# Recognition of thioredoxin by a nanobody

The starting design was a nanobody (VHH) that sat against the active-site face of thioredoxin, a small redox protein. All structures and effects described here were computed, and none was confirmed by experiment.

Thioredoxin sequence: MSKVVHYAGEDFQTETLVQNGVTLVDFFATWCGPCQMLGPVLDELSNSADYKIVKVDVDQANELAVQFGVRSVPTMVIFKDGQPVETLVGFMTQDEIDKKVQAYK

Starting nanobody: DVQLVESGGGLVHPGGSLRLSCAASGRTISTYVMGWFRQAPGKDREFVAAIGPGRGFTYYADSVQGRFTISRDNDKNSVYLQMNSLKPEDTAVYYCAAQIRPIDFFDPGNIDYWGRGTQVTVSS

Co-folded model of the target and the binder:
């Protein structure tokens, strides 16, 4: 089943979300068509990935998105040990996403 | 009970720029998803750009990404579309659109209010 974590307004910088290892964070909006297409892609990826995947709704957690310089949706940010290391703007396929994230493992 | 009035259209040469404005009246639009669609003769309306409520996160059609910038000024109850590097393919009537609830896709079937449109013509 999907292992995607849905951010619910907890402390993002705590050890539970991005502090250790590699984490992919997807910033999305419900009114954004490509974001809806990305959801199933991330669900499937989460079942095979050896890194965490977190989704953040920008309309509910806009301060977080601003903190990491996100201005458009969908935008994914790769974190390594709590630090943002790469930003991926727009829809991407499962293979494209995984290739990008694996570069930081 | 919301009226959207577009302005700023006109004739421009290829490579030129235009800035479209959409002024809303009747209700405050700060919590709406706002955006622009365009319609060329003989075609369906197509999505151009959208901007979310609050901080104003944006989404653009691939064909305009990097050339167009949507923005909003909630104090003036207005939305803007800065159009740079215009091409003949951008020729269309541009419509301002408002979606009250940011829960469904921003597409024609989910738009609550439409403007009357403003003509943009890109021609040599």
């Amino acid at each position: 089943m999907s292992k995607v974590v849905h951010y619910a307004g907890e402390d993002f910088q705590t050890e539970t979300l991005v502090q250790n290892g590699v984490t992919l964070v997807d910033f999305f909006a419900t009114w954004c068509g490509p974001c809806q297409m990305l959801g199933p892609v991330l669900d499937e990826l989460s079942n095979s990935a050896d890194y965490k995947i977190v989704k953040v709704d920008v309309d509910q957690a806009n301060e977080l998105a601003v903190q990491f310089g996100v201005r458009s949706v969908p935008t994914m940010v790769i974190f390594k040990d709590g630090q943002p290391v790469e930003t991926l703007v727009g829809f991407m396929t499962q293979d494209e996403i995984d290739k990008k994230v694996q570069a930081y493992k | 009970d919301v009226q959207l009035v577009e302005s700023g259209g006109g004739l421009v040469h290829p490579g030129g720029s235009l800035r479209l404005s959409c002024a809303a009246s009747g209700r405050t639009i700060s919590t709406y998803v706002m955006g622009w669609f365009r319609q060329a003769p003989g075609k369906d309306r197509e999505f151009v750009a959208a901007i979310g409520p609050g901080r104003g996160f944006t989404y653009y059609a691939d064909s305009v990404q990097g050339r167009f910038t949507i923005s909003r000024d909630n104090d003036k109850n207005s939305v803007y579309l800065q159009m740079n590097s215009l091409k003949p393919e951008d020729t269309a009537v541009y419509y301002c659109a408002a979606q009250i609830r940011p829960i469904d896709f921003f597409d024609p079937g989910n738009i609550d209010y439409w403007g009357r449109g403003t003509q943009v013509t890109v021609s040599s």

Residues are numbered sequentially along each chain, without an antibody numbering scheme. The target's W31 was surrounded by all three binding loops: V33 of CDR1, A50 of CDR2 and P102 of CDR3 lay against it, and F106 made a main-chain hydrogen bond with it. CDR3 also bonded to the target's T30 through the backbone of P102 and reached its G33 and Q36 through F105.

In CDR2, R55 rested against the target's N62 and V66, F57 covered a patch formed by its V58, N62, A65, V70 and R71, and Y59 met its C32 and P34. The nanobody's T58 paired backbones with the target's R71 and V73.

Each mutant was made from the best design so far, called the template, and compared with it.

## 1. G54->R

The swap G54->R in CDR2 left predicted affinity essentially unchanged. Neither glycine nor arginine kept a lasting contact with thioredoxin, so the long, charged side chain apparently had nothing to engage. The template was retained.

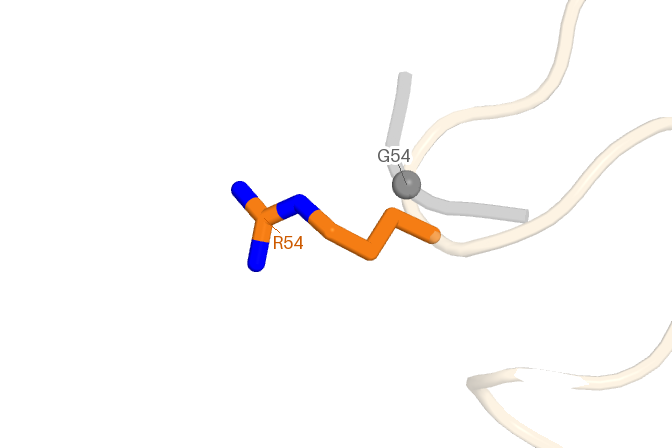
G54->R, with no target residue near enough to appear; close-ups show old side chains in gray, new ones in orange and target residues in blue. Each close-up shows one of several predicted models, with close polar atoms joined by dashes; a bond that most other predictions lack is treated as absent in the text.

## 2. P53->V

P53->V was predicted to diminish binding and was discarded. This CDR2 proline had only grazed the target's W31 and D59, and the mutant could not be placed reliably on the target. Proline restricts the backbone, so its value may have lain in shaping the loop.

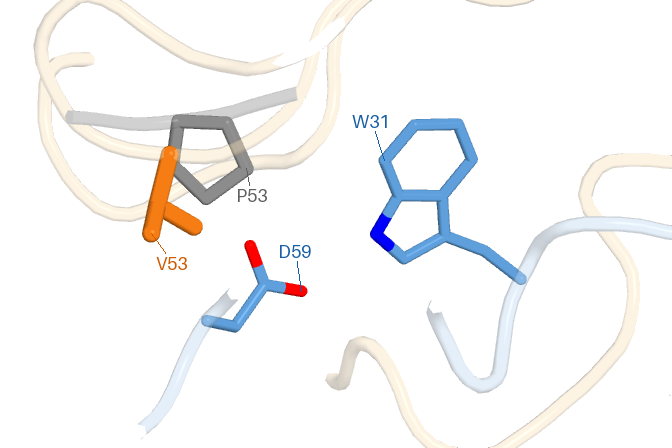
P53->V beside the target's W31 and D59.

## 3. I103->E

For I103->E in CDR3, the predicted effect was positive, and the mutant became the template. Both residues merely brushed the target's T30. Nearby, the nanobody's P102 gained a main-chain hydrogen bond with the target's W31, while F105 lost contact with G33. Glutamate may have suited a largely unengaged position better than a hydrophobic residue, but its own contacts did not explain the gain.

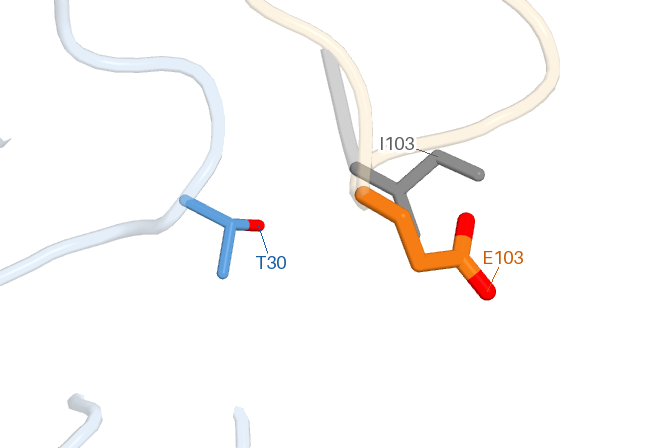
I103->E next to the target's T30.

## 4. G52->R

Predicted affinity decreased sharply with G52->R, which was rejected. The CDR2 glycine had sat at the edge of the target's W31, and the mutant had no dependable binding geometry. There was probably too little room there for arginine.

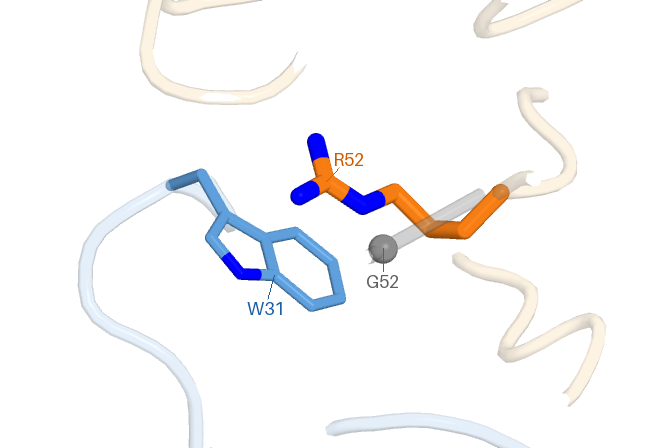
G52->R near the target's W31.

## 5. Y59->L

Y59->L made no appreciable difference to predicted binding, so the template kept tyrosine. Leucine preserved this CDR2 position's contacts with the target's C32 and P34 and added W31. An aliphatic side chain seemed to cover this nonpolar surface about as well as an aromatic ring.

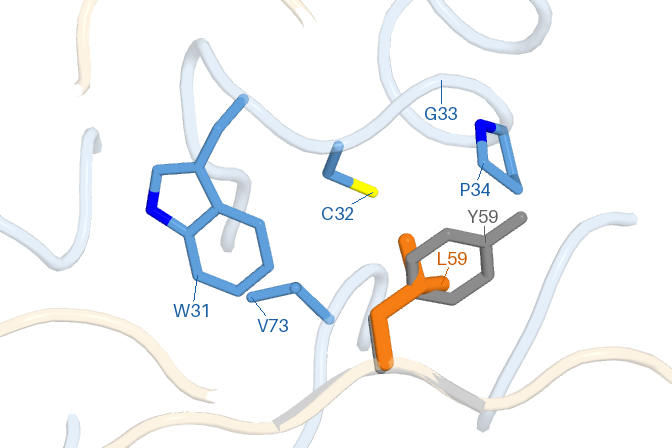
Y59->L among the target's W31, C32, G33, P34 and V73.

## 6. T58->V

T58->V in CDR2 was predicted to stabilize the complex and was carried forward. The backbone hydrogen bonds to the target's R71 and V73 persisted, and valine additionally settled against S72. Valine resembles threonine in shape, with a methyl replacing the hydroxyl. Both favor an extended backbone, so the swap plausibly preserved the pairing while improving the fit beside it.

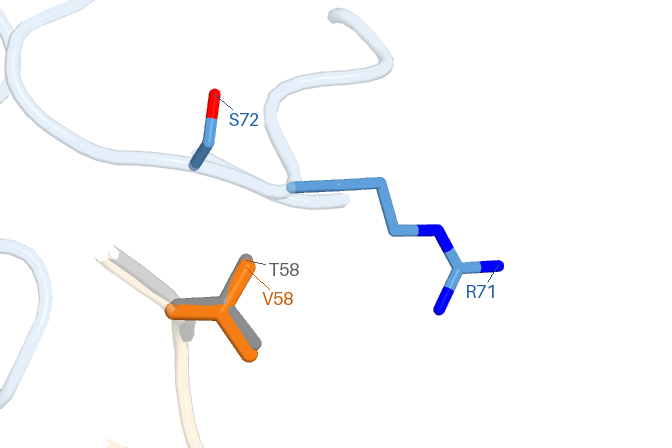
T58->V alongside the target's R71 and S72.

## 7. V33->L + F57->Q + E103->N + F106->Y

The combination V33->L + F57->Q + E103->N + F106->Y had a strongly negative predicted effect and was dropped. No trustworthy pose emerged. In the template, V33 and F106 had engaged the target's W31, F57 had covered the patch around its V58 and V70, and E103 had skimmed T30. Polar glutamine on that patch or a larger residue against W31 could have been costly, but the swaps could not be judged separately.

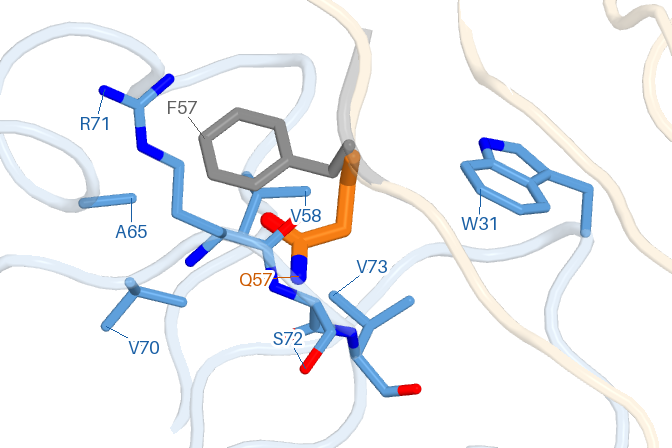
F57->Q, with the mutant overlaid on the earlier pose, among the target's W31, V58, A65, V70, R71, S72 and V73.

## 8. G54->R + R55->V + Y59->L + F106->E

Together, G54->R + R55->V + Y59->L + F106->E were predicted to boost binding, and all four entered the template. R55 had by now lost steady contact with the target, whereas valine there lay against N62, which R54 also grazed. L59 again added the target's W31 to C32 and P34.

CDR3 rearranged its contacts. E106 lightly touched the target's G33 and P34, and the main-chain bond to W31 passed from position 106 to F105, which left Q36. P102 gave up its hydrogen bonds to T30 and W31 and leaned on W31 instead.

The swaps at 54 and 59 had each been neutral in earlier templates. That pointed toward positions 55 and 106, although neither was isolated here and the swaps may have cooperated.

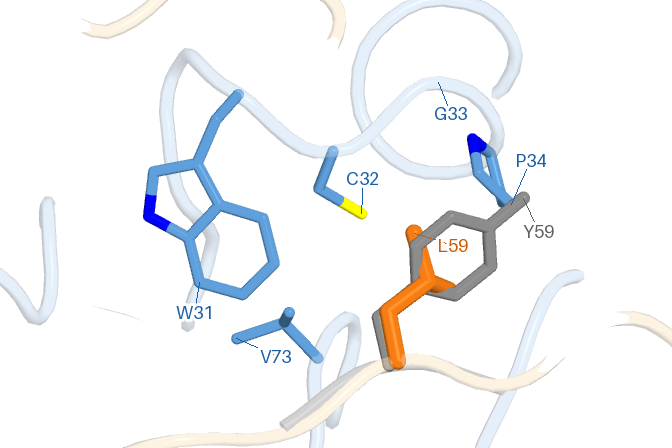
Y59->L, one of this mutant's swaps, with the target's W31, C32, G33, P34 and V73.

## 9. F57->I

With F57->I, predicted affinity stayed about level, and phenylalanine was kept. Isoleucine held on to the target's V58 and R71 but exchanged N62, A65 and V70 for S72 and V73. The new contacts apparently offset the old, suggesting that this site did not strictly require a ring.

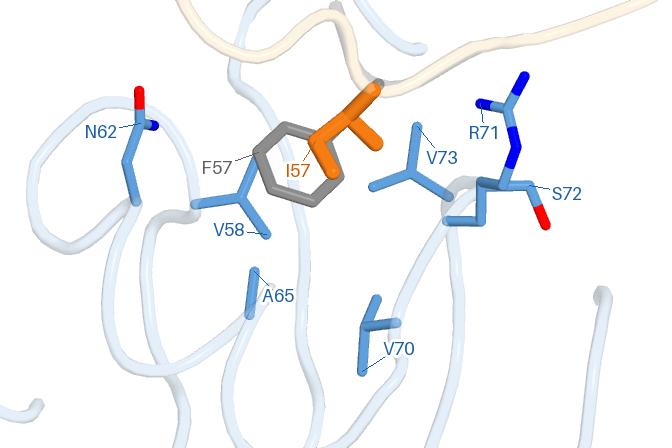
F57->I amid the target's V58, N62, A65, V70, R71, S72 and V73.

## 10. F105->L

F105->L in CDR3 was predicted to destabilize the complex severely and was not adopted. Leucine retained the main-chain hydrogen bond to the target's W31, so the contacts offered no explanation. The ring may have supported the conformation of CDR3 itself.

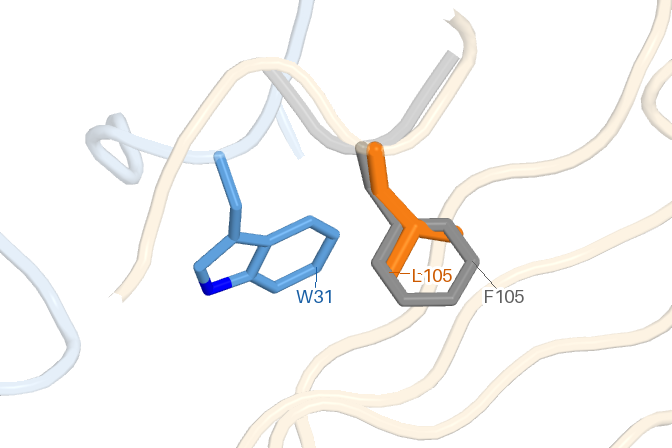
F105->L beside the target's W31.

## 11. G56->E + L59->I + P102->Y + D104->Y

Predicted affinity fell steeply for G56->E + L59->I + P102->Y + D104->Y, and the template stood. The mutant's position on thioredoxin was uncertain. Previously, L59 and P102 had both pressed against the target's W31, G56 had skirted R71, and D104 had lain loosely along T30, W31, G33 and Q36. The tyrosines might have crowded the W31 region, or losing glycine and proline might have reshaped the loops; no single cause could be assigned.

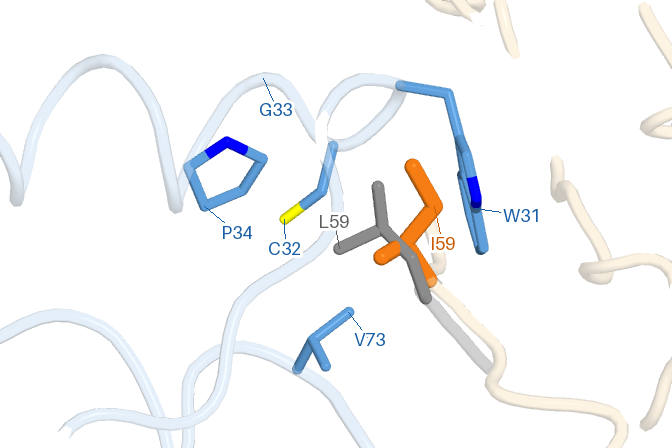
L59->I with the target's W31, C32, G33, P34 and V73.

## 12. I51->S

The predicted effect of I51->S was strongly negative, and the swap was discarded. Isoleucine had made only marginal contact with the target's W31, and serine made none that lasted. So small a loss hardly accounted for the result. This residue at the base of CDR2 commonly points into the nanobody core, so serine may have undermined the loop's support.

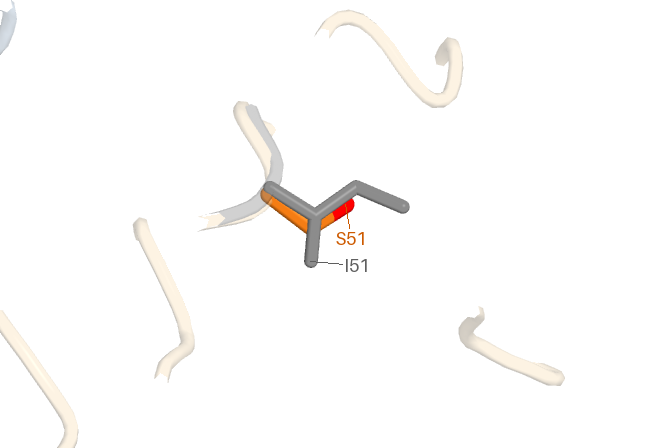
I51->S, with no target residue close enough to be shown.

## 13. P53->K + G56->W + F57->W + D104->S

P53->K + G56->W + F57->W + D104->S was predicted to diminish binding greatly and was set aside. Lysine loosened the contact that P53 now made with the target's D59, despite its complementary charge. W56 and S104 stayed peripheral, like the residues they replaced. W57 reached the target's F27, S72 and V73 but left N62 and V70, and the nanobody's L59 lost W31. The larger ring may have displaced CDR2, though any of the swaps could have contributed.

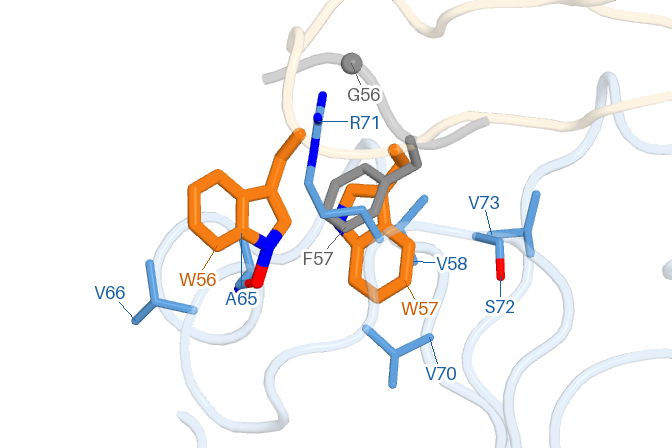
F57->W and G56->W near the target's V58, A65, V66, V70, R71, S72 and V73.

## 14. V33->I + I51->V + G52->N + F57->V

For V33->I + I51->V + G52->N + F57->V, predicted affinity decreased, and none of the swaps was kept. I33 stayed against the target's W31, while V51 lost the faint contact with it. V57 shifted toward S72 and V73, as isoleucine had. N52 lay against W31 and hydrogen-bonded to the target's D59, but P53 lost its own contact with D59. Position 52 could thus accommodate a modest side chain, although the new bond did not make up for the combined costs.

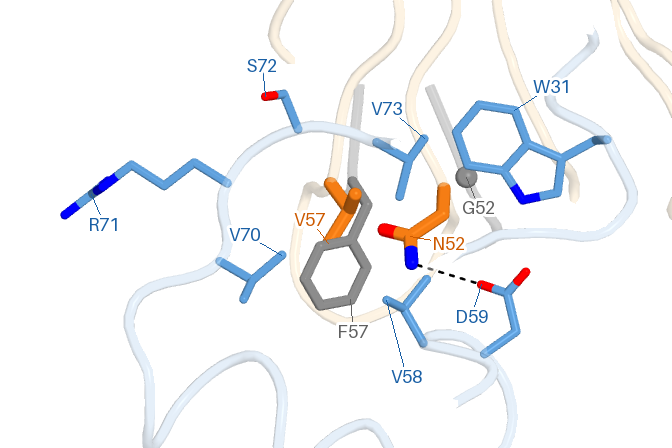
F57->V and G52->N with the target's W31, V58, D59, V70, R71, S72 and V73.

## 15. V55->N

V55->N in CDR2 was predicted to destabilize the complex markedly, so valine remained. Valine had fitted against the target's N62, whereas asparagine hardly reached it, and the nanobody's F57 picked up a contact with V73. A compact nonpolar side chain appeared to suit this spot, even though its partner was polar.

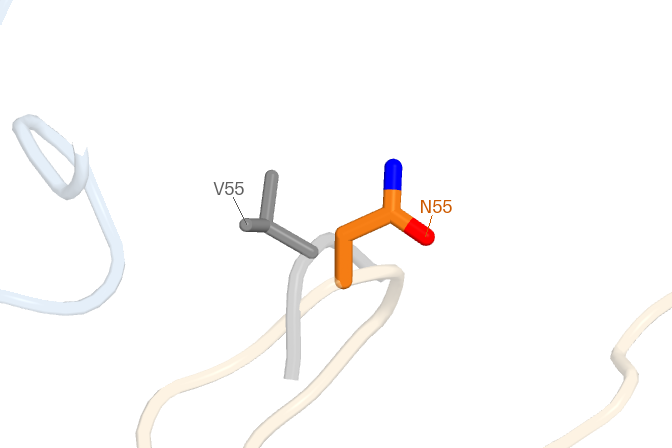
V55->N, with the previous binder overlaid on the new pose and no target residue near enough to draw.

## 16. D104->V

D104->V in CDR3 was predicted to boost binding and was taken into the template. Aspartate had hovered near the target's T30, W31, G33 and Q36, while valine made firm contact with G33. Glycine leaves its backbone exposed, and a small hydrophobic group could plausibly cover it without the cost of shielding a charge from water.

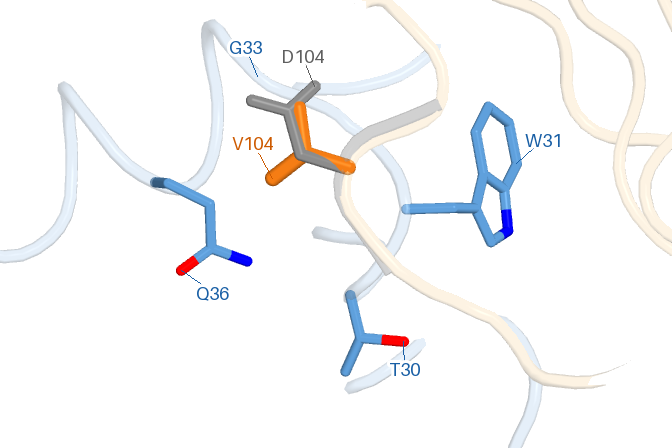
D104->V near the target's T30, W31, G33 and Q36.

## 17. E106->V

E106->V in CDR3 brought a large decrease in predicted affinity and was rejected. In the current template, glutamate hydrogen-bonded to the backbone of the target's G33. Valine could not make that side-chain bond and kept no stable contact. The bond between F105 and the target's W31 also vanished, as did the contact of P53 with D59. This suggested that the carboxylate, well suited to a backbone NH at the start of a helix, helped anchor the wider interface.

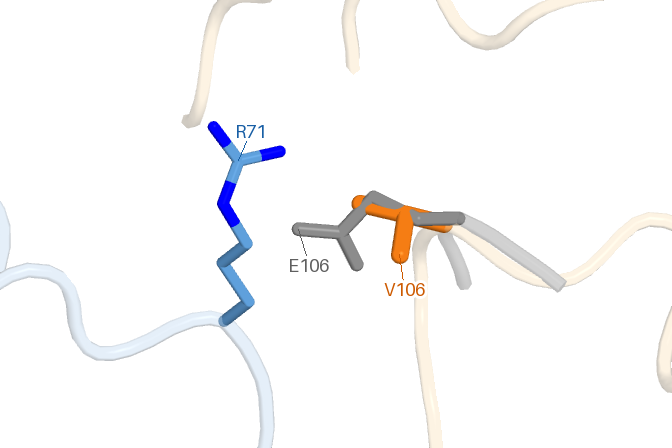
E106->V, with the previous binder overlaid on the new pose and the target's R71 shown.

## The resulting design and the target's preferences

The best design was mutant 16, carrying G54->R + R55->V + T58->V + Y59->L + I103->E + D104->V + F106->E. Its interface was modelled with confidence, and its predicted binding far exceeded that of the starting nanobody.

Final nanobody: DVQLVESGGGLVHPGGSLRLSCAASGRTISTYVMGWFRQAPGKDREFVAAIGPRVGFVLYADSVQGRFTISRDNDKNSVYLQMNSLKPEDTAVYYCAAQIRPEVFEDPGNIDYWGRGTQVTVSS

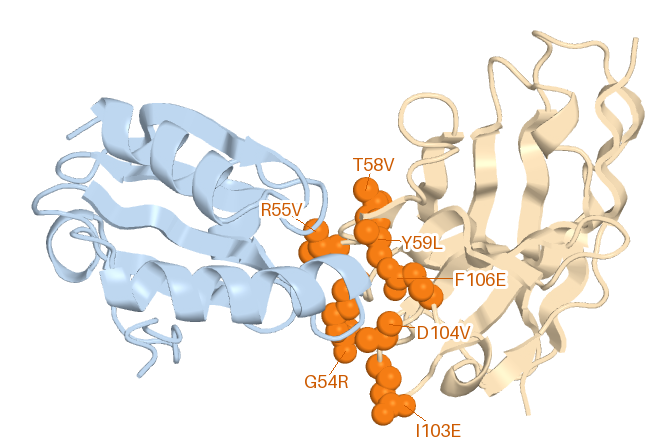
The final complex, with thioredoxin in pale blue, the nanobody in pale orange and the side chains that differ from the start as orange spheres.

The predictions favored a nonpolar surround for the target's W31, supplied by the nanobody's V33, A50, L59 and P102, with tyrosine about as good as leucine at 59. At the target's G33, they favored a small hydrophobic residue at 104 and a hydrogen-bonding glutamate at 106. Between those positions, F105 bonded to W31 through its backbone, and glutamate was preferred to isoleucine at the peripheral position 103.

Along CDR2, the predictions favored valine at 55 against the target's N62, phenylalanine or isoleucine at 57 against the target's V58 and R71, and valine at 58, paired by its backbone with R71 and V73. Position 54 accepted either glycine or arginine.

They argued against arginine at 52, asparagine at 55 and loss of the carboxylate at 106. They also disfavored replacing I51, P53 or F105, residues whose importance exceeded their visible contacts and may have lain in holding the loops in shape.